# Reading a Nanobody Interface, One Change at a Time

Target (putative quinol monooxygenase, Alphaproteobacteria): MVSLMAIIRCKPGSVETVLGALLAVGDYVKAHEAGTLDYVVIRSTDDPSILITQERFADAAAMTAHNDGDGSKAFFSATIGLLGEVTVHVGDVVNAVSAKR

Starting binder (nanobody): QVQLVESGGGLVQAGDSLRLSCAASGRTISTNTFAWFRQAPGKEREFVAAINGLVGITYYADSVRGRFTISKDNAKNTVNLRMNSLKSEDTAIYYCAATNKWSDDGVYDPSHYQYWGQGTQVTVSS

This is the structural model for those sequences.
């Protein structure tokens, strides 16, 4: 199981447009990507220009299919010129714990 | 840790073509930004070309636009530079570089890149 975190700094005035494009990726994932196990979109509370995605994939092939797929292509097409710096971290899940009460 | 290994350099004549290859470790090809830089003797390292690993957006120095093509191959974990119509001023050591960051403004700056290969020599004779 592979995890990807993207930290997206949006250019001034573009955060809402980029957020909408990320939510559209989520809709595409729900409809078409069985190998994308989690897709979480996060708005930073400390810096409103920062959006974060937390993504989990069944394996590396599923991650590549997502990154090369039509949902991701549509995102980057819709956000040309709107993104500042994007930092990407990819890793394997070492441990995951959920506390249910 | 990302490791980068260049290959494909050599001695060619002006007007010839060469293909450089950069082999990358792990899953870096599909998510990292990759670039080629070059350095002639006594000169600063200069930007040649870059490719964003996520979407495949490409960037070129004006001096190579139309002659060089950067591409990636996810199946082979390689980033390639096809160099056509080579000139003597293309003579340099060519370095592959990678970063997990992407910005349109930062791709040209060597300090943007976290990982570097050892370099491969390209020599173009007249």
């Amino acid at each position: 199981m592979v995890s990807l975190m993207a930290i997206i700094r949006c250019k001034p005035g573009s955060v809402e447009t980029v957020l909408g494009a990320l939510l559209a990726v989520g809709d595409y994932v729900k409809a078409h990507e069985a190998g994308t196990l989690d897709y979480v979109v996060i708005r930073s509370t400390d810096d409103p220009s920062i959006l974060i995605t937390q993504e989990r994939f069944a394996d590396a092939a599923a991650m590549t299919a997502h990154n090369d797929g039509d949902g991701s292509k549509a995102f980057f097409s819709a956000t040309i010129g709107l993104l500042g710096e994007v930092t990407v971290h990819v890793g394997d899940v070492v441990n995951a714990v959920s506390a249910k009460r | 840790q990302v490791q980068l290994v260049e290959s494909g350099g050599g001695l060619v004549q002006a007007g010839d073509s060469l293909r450089l290859s950069c082999a990358a470790s792990g899953r870096t090809i599909s998510t990292n930004t990759f670039a080629w830089f070059r350095q002639a003797p006594g000169k600063e390292r200069e930007f040649v070309a870059a490719i964003n690993g996520l979407v495949g957006i490409t960037y070129y120095a004006d001096s190579v636009r139309g002659r060089f093509t950067i591409s990636k191959d996810n199946a082979k974990n390689t980033v390639n530079l096809r160099m056509n119509s080579l000139k003597s001023e293309d003579t340099a050591i060519y370095y592959c570089a990678a970063t997990n960051k992407w910005s349109d403004d930062g791709v040209y700056d060597p300090s943007h890149y976290q990982y570097w290969g050892q370099g491969t020599q390209v020599t173009v004779s007249s």

Binder residues are numbered sequentially along the chain, not by an antibody scheme. Structures and binding changes here are computed; nothing has been measured in a lab.

What does the site look like? On the target, a helical face offers M63, T64, N67, D68 and F76. Beside it, a strand runs from G84 to D92, with V86, V88 and V90 giving greasy surface and E85 and D92 giving negative charge.

How does the starting nanobody meet it? In the model, CDR1 places R27 in a salt bridge with D92 and T31 among M63, V88 and V90. In CDR2, L54 rests on N67 and F76, and V55 also touches F76. In CDR3, N100 and W102 bond backbone to backbone with V88 and V86. The N100 side chain also bonds to V88's backbone, while the W102 ring covers F76, L83 and V86. K101 and S103 lie by E85. This design is the first parent; each later trial modifies the best design so far.

## Trial 1: R27->N/T31->R/W102->R

What if CDR1 gives up its charge at 27 and gains one at 31, while the CDR3 tryptophan becomes arginine?

Prediction: the triple change is expected to be a much weaker binder, so the parent stays. The new contacts cannot be read, because the model no longer places the binder with confidence. In the parent, R27 pairs with D92, T31 touches M63, V88 and V90, and W102 covers F76, L83 and V86. A likely reason is that arginine's charge suits W102's greasy surroundings poorly, though the three effects cannot be separated.

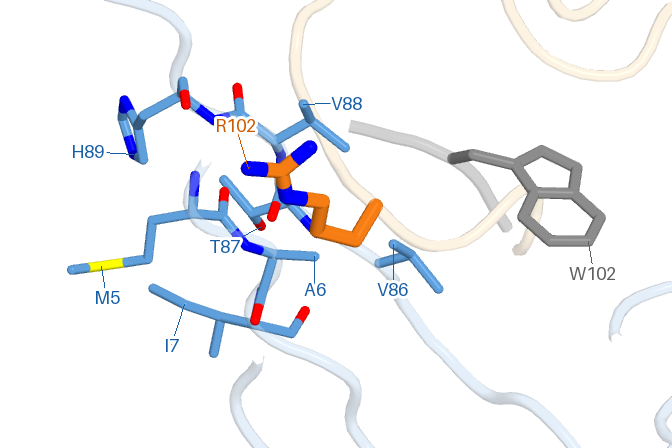
W102->R laid onto the earlier design's pose, old side chain gray, new one orange, and target residues including V86, T87 and V88 blue. These views use one predicted model apiece and draw its polar contacts as dashes; the description keeps to bonds found in a majority of the models.

## Trial 2: R27->L/L54->V/N100->T

Can R27 become greasy, L54 shorter, and N100 a threonine?

Prediction: binding is predicted to be badly impaired, and the parent is kept. Again there is no reliable placement to inspect. At stake are R27's salt bridge with D92, L54's contact with N67 and F76, and N100's bonds to V88. Leucine has no charge to offer D92, which may contribute, but the trial does not isolate it.

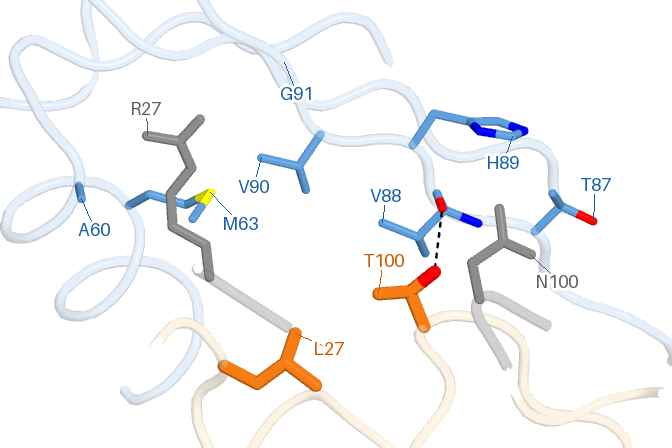
N100->T and R27->L, with target residues including A60, M63, V88 and V90.

## Trial 3: L54->D/S103->N

What does an acid do at CDR2 position 54, with a slightly larger polar residue at CDR3 position 103?

Prediction: the pair is computed to be unfavorable, and the parent remains. D54 still touches F76 but loses N67. N103 stays against E85, as S103 did, and the binder's D105 gains a salt bridge with the target's K11. That extra bridge does not rescue the design. Perhaps a charged aspartate is a poor partner for F76's aromatic ring.

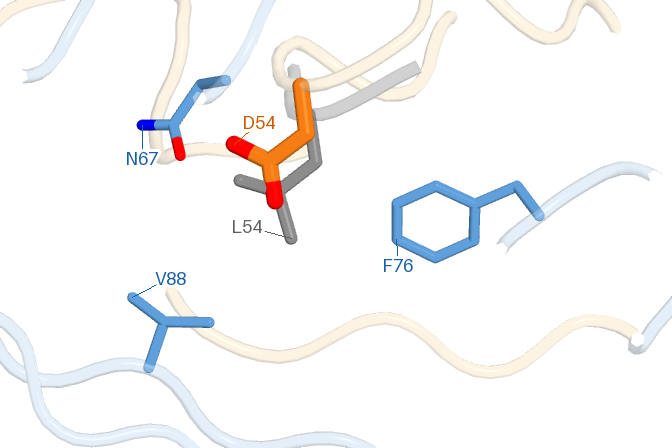
L54->D, with target residues N67, F76 and V88.

## Trial 4: N100->T/W102->V/H112->R

Suppose three CDR3 residues change together: N100 and W102 at the strand, and H112 at the edge near E85. Does the loop hold?

Prediction: predicted affinity decreases sharply, leaving the parent in place. The pose is too uncertain to show what the new residues do. Before the change, N100 and W102 are both bonded to the strand, and H112 makes only marginal contact with E85. Valine is much smaller than tryptophan, so it probably covers less of F76, L83 and V86.

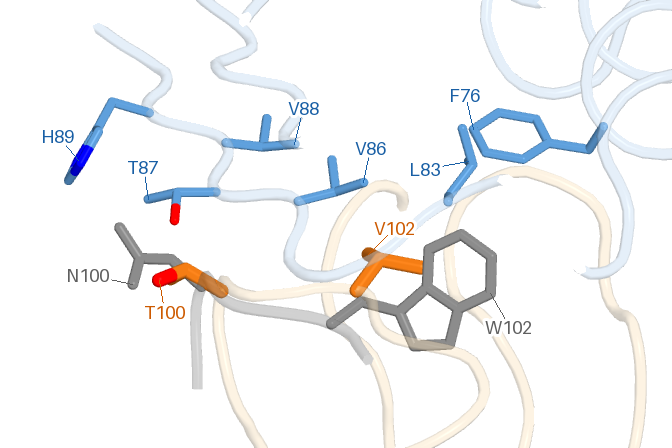
W102->V and N100->T, with target residues including F76, L83, V86 and V88.

## Trial 5: K101->Y/W102->Y

Would two neighboring tyrosines serve CDR3 as well as lysine and tryptophan?

Prediction: the predicted effect is negative, and the parent stands. Y101 gains a hydrogen bond to E85 but gives up T87. Y102 keeps its backbone bond and its contact with V86, yet loses F76 and L83. Elsewhere, T31 loses M63 and S103 loses E85. Tyrosine's smaller, more polar side chain may fill the greasy patch less well than tryptophan's.

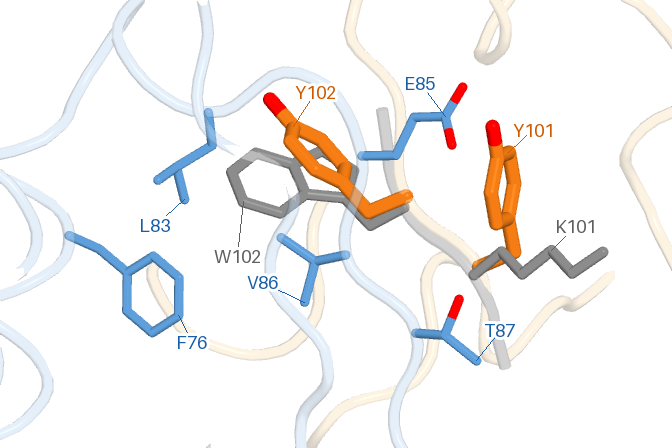
W102->Y and K101->Y, with target residues F76, L83, E85, V86 and T87.

## Trial 6: W102->L/H112->Y

If grease is what position 102 needs, will leucine do, with tyrosine at 112?

Prediction: this version is expected to be a far weaker binder; the parent is unchanged. The model gives no trustworthy view of either new side chain. W102 previously spans F76, L83 and V86, whereas H112 only grazes E85. Leucine is greasy but lacks tryptophan's broad aromatic surface, a plausible reason for the drop, though H112->Y may contribute.

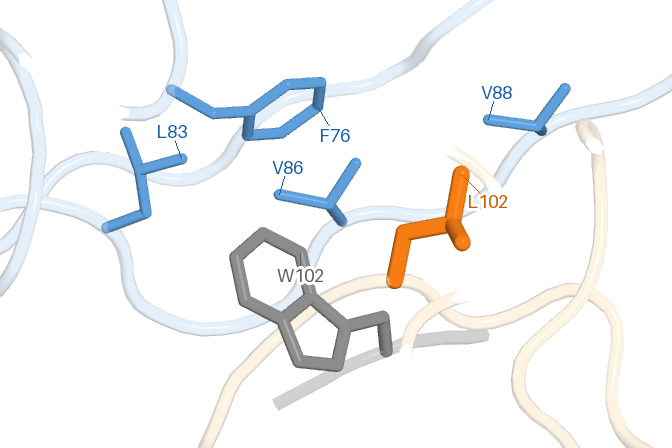
W102->L, with target residues F76, L83, V86 and V88.

## Trial 7: R27->M/L54->F/N100->L

What if all three loops turn to greasy side chains, at 27, 54 and 100?

Prediction: the combination is computed to be strongly unfavorable, and the parent is retained. No dependable pose survives. The parent has R27 paired with D92, L54 on N67 and F76, and N100 bonded to V88. Methionine and leucine cannot replace the charge of R27 or the polar side chain of N100, which may explain part of the loss.

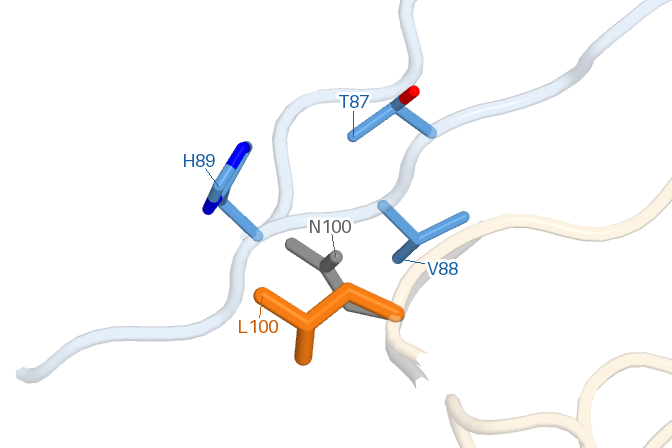
N100->L, with target residues T87, V88 and H89.

## Trial 8: T31->S/L54->D/S103->L

How does a trimmed T31 fare beside an acid at 54 and leucine at 103?

Prediction: predicted binding falls steeply, so the parent carries on. The new arrangement is unresolved. T31 had touched M63, V88 and V90, L54 had rested on N67 and F76, and S103 had sat by E85. The acid at 54 again faces a largely greasy area, a possible cause that the other two changes leave unproven.

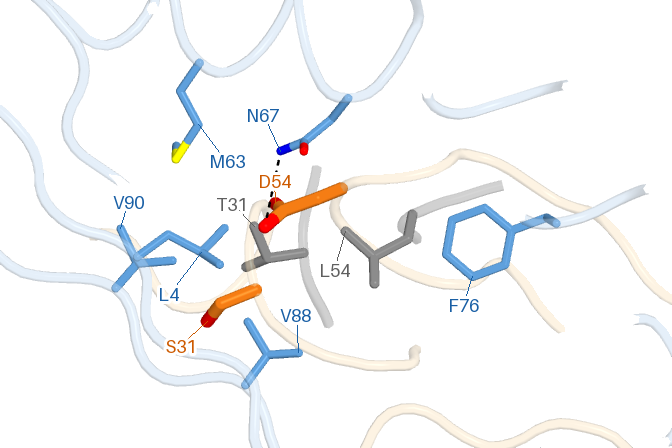
T31->S and L54->D, with target residues including M63, N67, F76 and V88.

## Trial 9: V55->G

Now a single change: what if CDR2 position 55 has no side chain at all?

Prediction: V55->G is predicted to improve binding, and it becomes the new parent. V55's contact with F76 disappears, but G55 forms a backbone-to-backbone hydrogen bond with N67. Nearby, S30 now bonds to T64 through its side chain and to N67 through its backbone. S103 loses E85. The likely gain is that, without a side chain, the loop can approach N67 more closely.

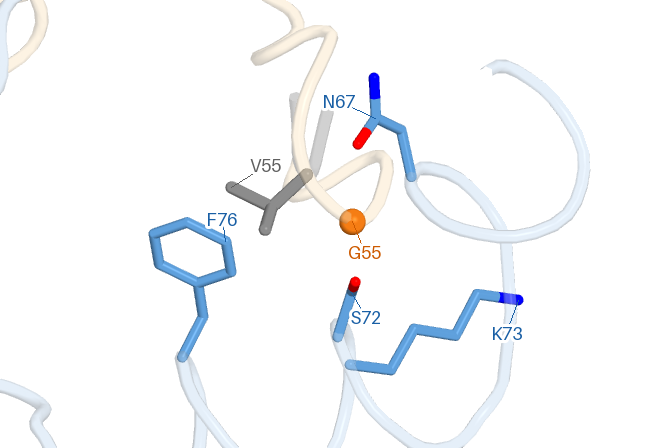
V55->G, with target residues N67, S72, K73 and F76.

## Trial 10: L54->W/G55->D

Starting from the G55 parent, can a large aromatic at 54 and an acid at 55 reach more of the target?

Prediction: a weaker binder is expected, and the G55 parent stays. W54 does reach F75, F76, L83 and V86, but it leaves N67 and V88. D55 touches F76 and loses the backbone bond to N67. S30's hydrogen bonds and I57's contact with F76 vanish too. Tryptophan's bulk may disturb the neighboring contacts, although D55 could be equally responsible.

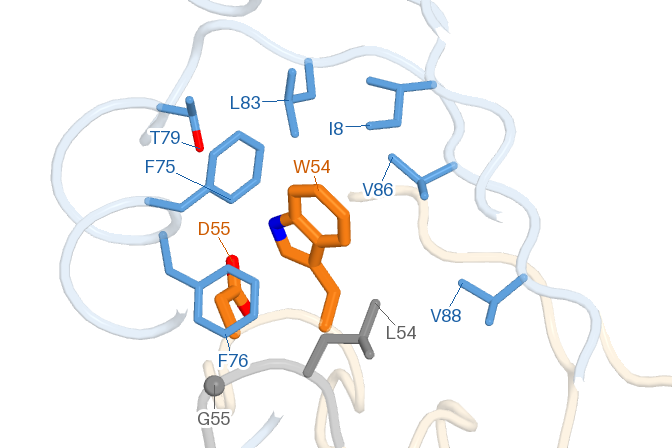
L54->W and G55->D, with target residues including F75, F76, L83 and V86.

## Trial 11: T31->S/L54->I

What about two gentle changes, a smaller T31 and a reshaped L54?

Prediction: predicted affinity increases, and both changes are carried forward. I54 keeps N67, F76 and V88, just as L54 had them. S31 makes only slight contact with N67, V88 and V90, where T31 had touched M63 and V90 more firmly. S30 also loses its side-chain bond to T64. The listed contacts do not explain the gain, nor do they say which change matters.

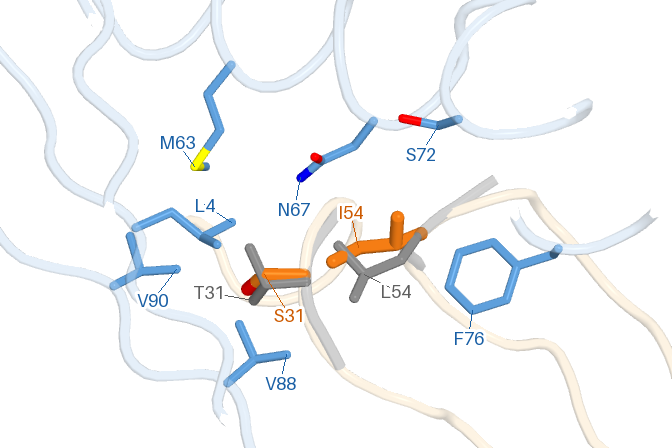
L54->I and T31->S, with target residues including M63, N67, F76 and V88.

## Trial 12: I29->V/D105->K/D109->E

Can residues that have no steady contact with the target still matter? I29 lies in CDR1, D105 and D109 in CDR3.

Prediction: the predicted effect is positive, and all three changes join the parent. None of the new residues gains a steady contact, and R27 even loses its touch on A60. D105->K reverses a charge, while the other two changes are conservative. The contacts leave the improvement unexplained, and credit cannot be divided.

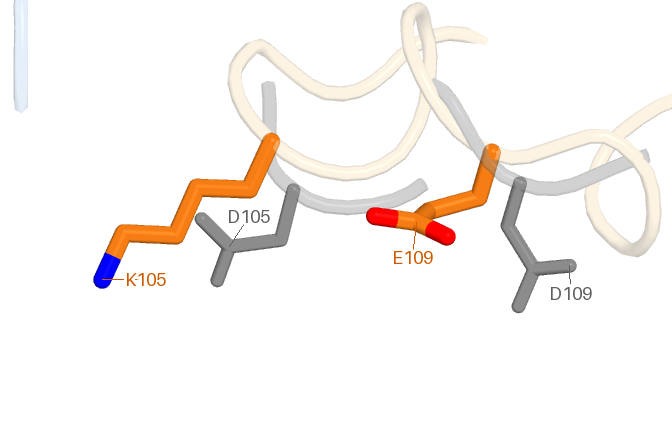
D105->K and D109->E, with no target residue close enough to be drawn.

## Trial 13: G106->K/Y108->R/H112->F

Does more positive charge in CDR3, along with a greasy residue at 112, help against E85?

Prediction: binding is computed to be essentially unchanged, so the parent is kept. K106 forms a salt bridge with E85, and K101 gains one as well. R108 finds no steady partner, and F112 only skims E85, as H112 did. Perhaps two lysines sharing one acid add little.

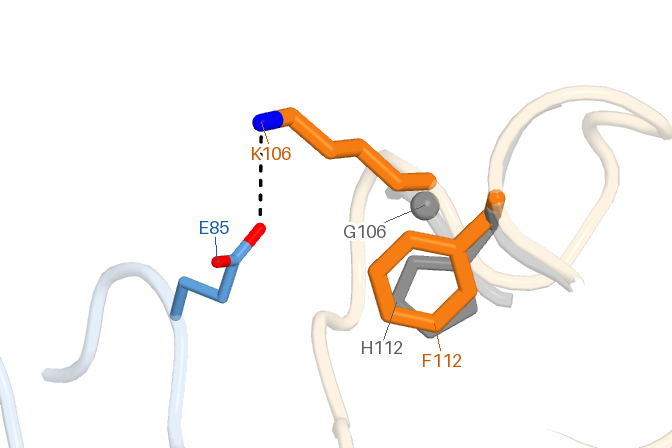
G106->K and H112->F, with target residue E85.

## Trial 14: G55->Y/D104->N

What if position 55 receives a large aromatic, and D104 in CDR3 loses its charge?

Prediction: the design is expected to bind much more weakly, and the parent stays. Y55 lies against F75 and F76, but the backbone bond between G55 and N67 is gone. N104 loses only a marginal contact with G81. The bulk of tyrosine probably keeps the loop from its former place, though D104->N is not ruled out.

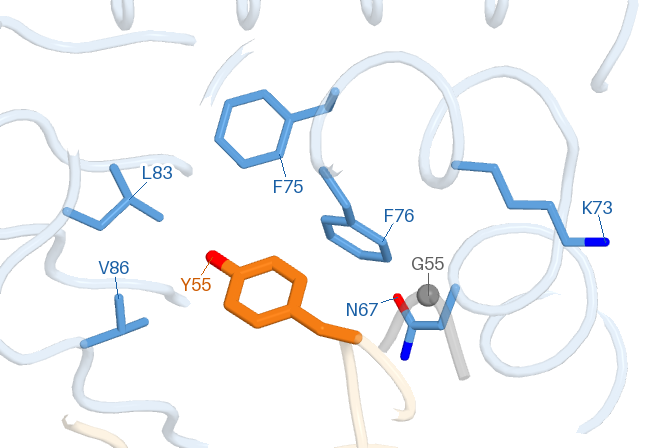
G55->Y, with target residues including N67, F75, F76 and V86.

## Trial 15: S30->H/N100->E

Can S30 grow into histidine while N100 becomes an acid?

Prediction: binding is predicted to be severely impaired; the parent holds. The new pose is not reliable enough to interpret. S30 had been touching T64 and bonding to N67 through its backbone, while N100 had been bonded to V88 through both backbone and side chain. Glutamate's negative charge may be unwelcome on a strand that also carries E85, but histidine's bulk could matter too.

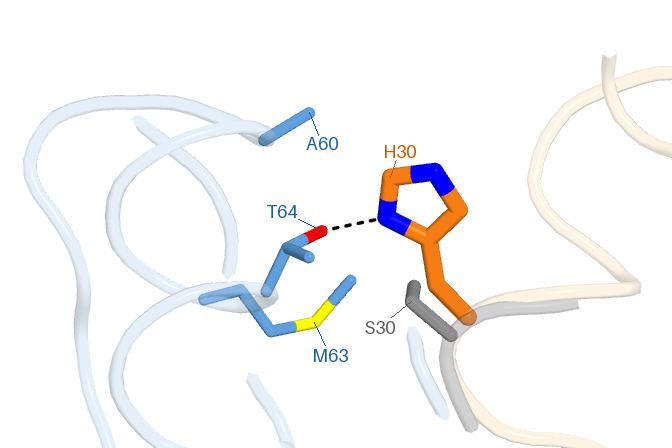
S30->H, with target residues A60, M63 and T64.

## Trial 16: I57->V

How much does CDR2 position 57 depend on isoleucine's full size?

Prediction: little difference is expected, and the parent keeps I57. V57 only brushes F76, where I57 made fuller contact. Valine is slightly smaller but equally greasy, which may be why the change costs so little.

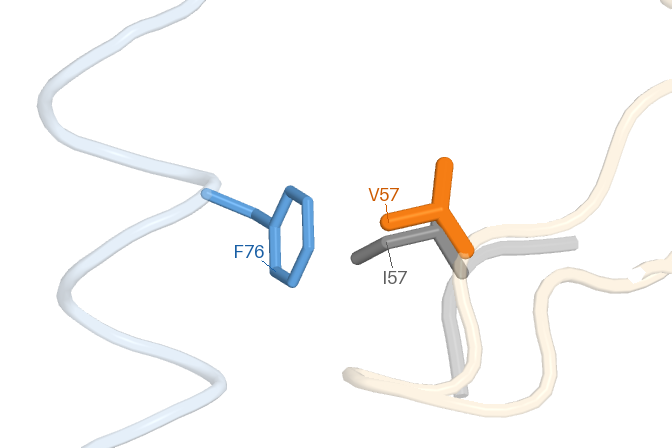
I57->V, with target residue F76.

## The Best Design

The best design is the parent formed in trial 12. It carries I29->V, T31->S, L54->I, V55->G, D105->K and D109->E, and is predicted to bind far more strongly than the start.

Final binder: QVQLVESGGGLVQAGDSLRLSCAASGRTVSSNTFAWFRQAPGKEREFVAAINGIGGITYYADSVRGRFTISKDNAKNTVNLRMNSLKSEDTAIYYCAATNKWSDKGVYEPSHYQYWGQGTQVTVSS

Its modelled interface is confident. Besides the CDR contacts, framework residue K72 forms a salt bridge with D68, and N74 hydrogen-bonds to D68 and touches T64.

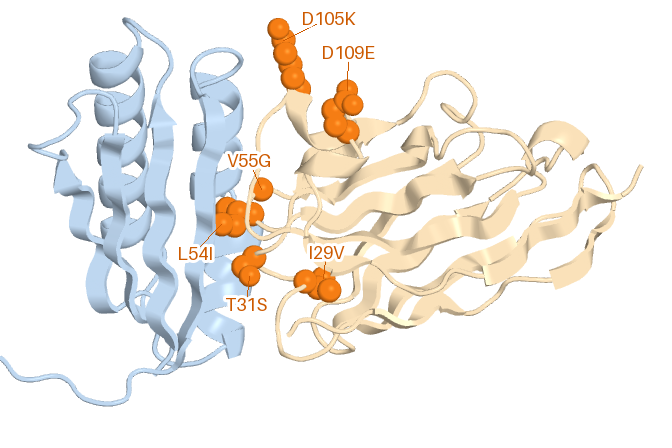
The whole final complex, target pale blue and binder pale orange, with side chains that differ from the start as orange spheres.

## What This Target Wants from a Binder

Where should a designer begin? The predictions favor CDR3 laid along the target's strand, with N100 and W102 bonded to V88 and V86. Position 100 seems to want asparagine: threonine, leucine and glutamate all appear in much weaker designs, though always with other changes. Position 102 seems to want tryptophan's broad aromatic surface. Arginine, valine, leucine and tyrosine all accompany losses, again never alone. Lysine at 101 suits E85 and T87, while extra lysine near E85 brings no clear gain.

What does CDR2 need? Position 54 favors a mid-sized greasy residue, leucine or isoleucine, against N67, F76 and V88. Aspartate there accompanies losses twice, and valine, phenylalanine and tryptophan also appear only in weaker combinations. Position 55 favors glycine, the clearest lesson here because V55->G was tried alone; aspartate and tyrosine there coincide with losses. Position 57 accepts isoleucine or valine.

And CDR1? Arginine at 27 matches D92, and every combination that removes it is predicted to be much weaker. A small serine at 30 fits beside T64 and N67. Serine at 31 is tolerated in the best design, though its own effect is unknown.

What should be avoided? The predictions speak against bulk at 55, acid at 54, and anything that risks the CDR3 backbone pairing. They also advise humility: the gains from trials 11 and 12 are not explained by visible contacts.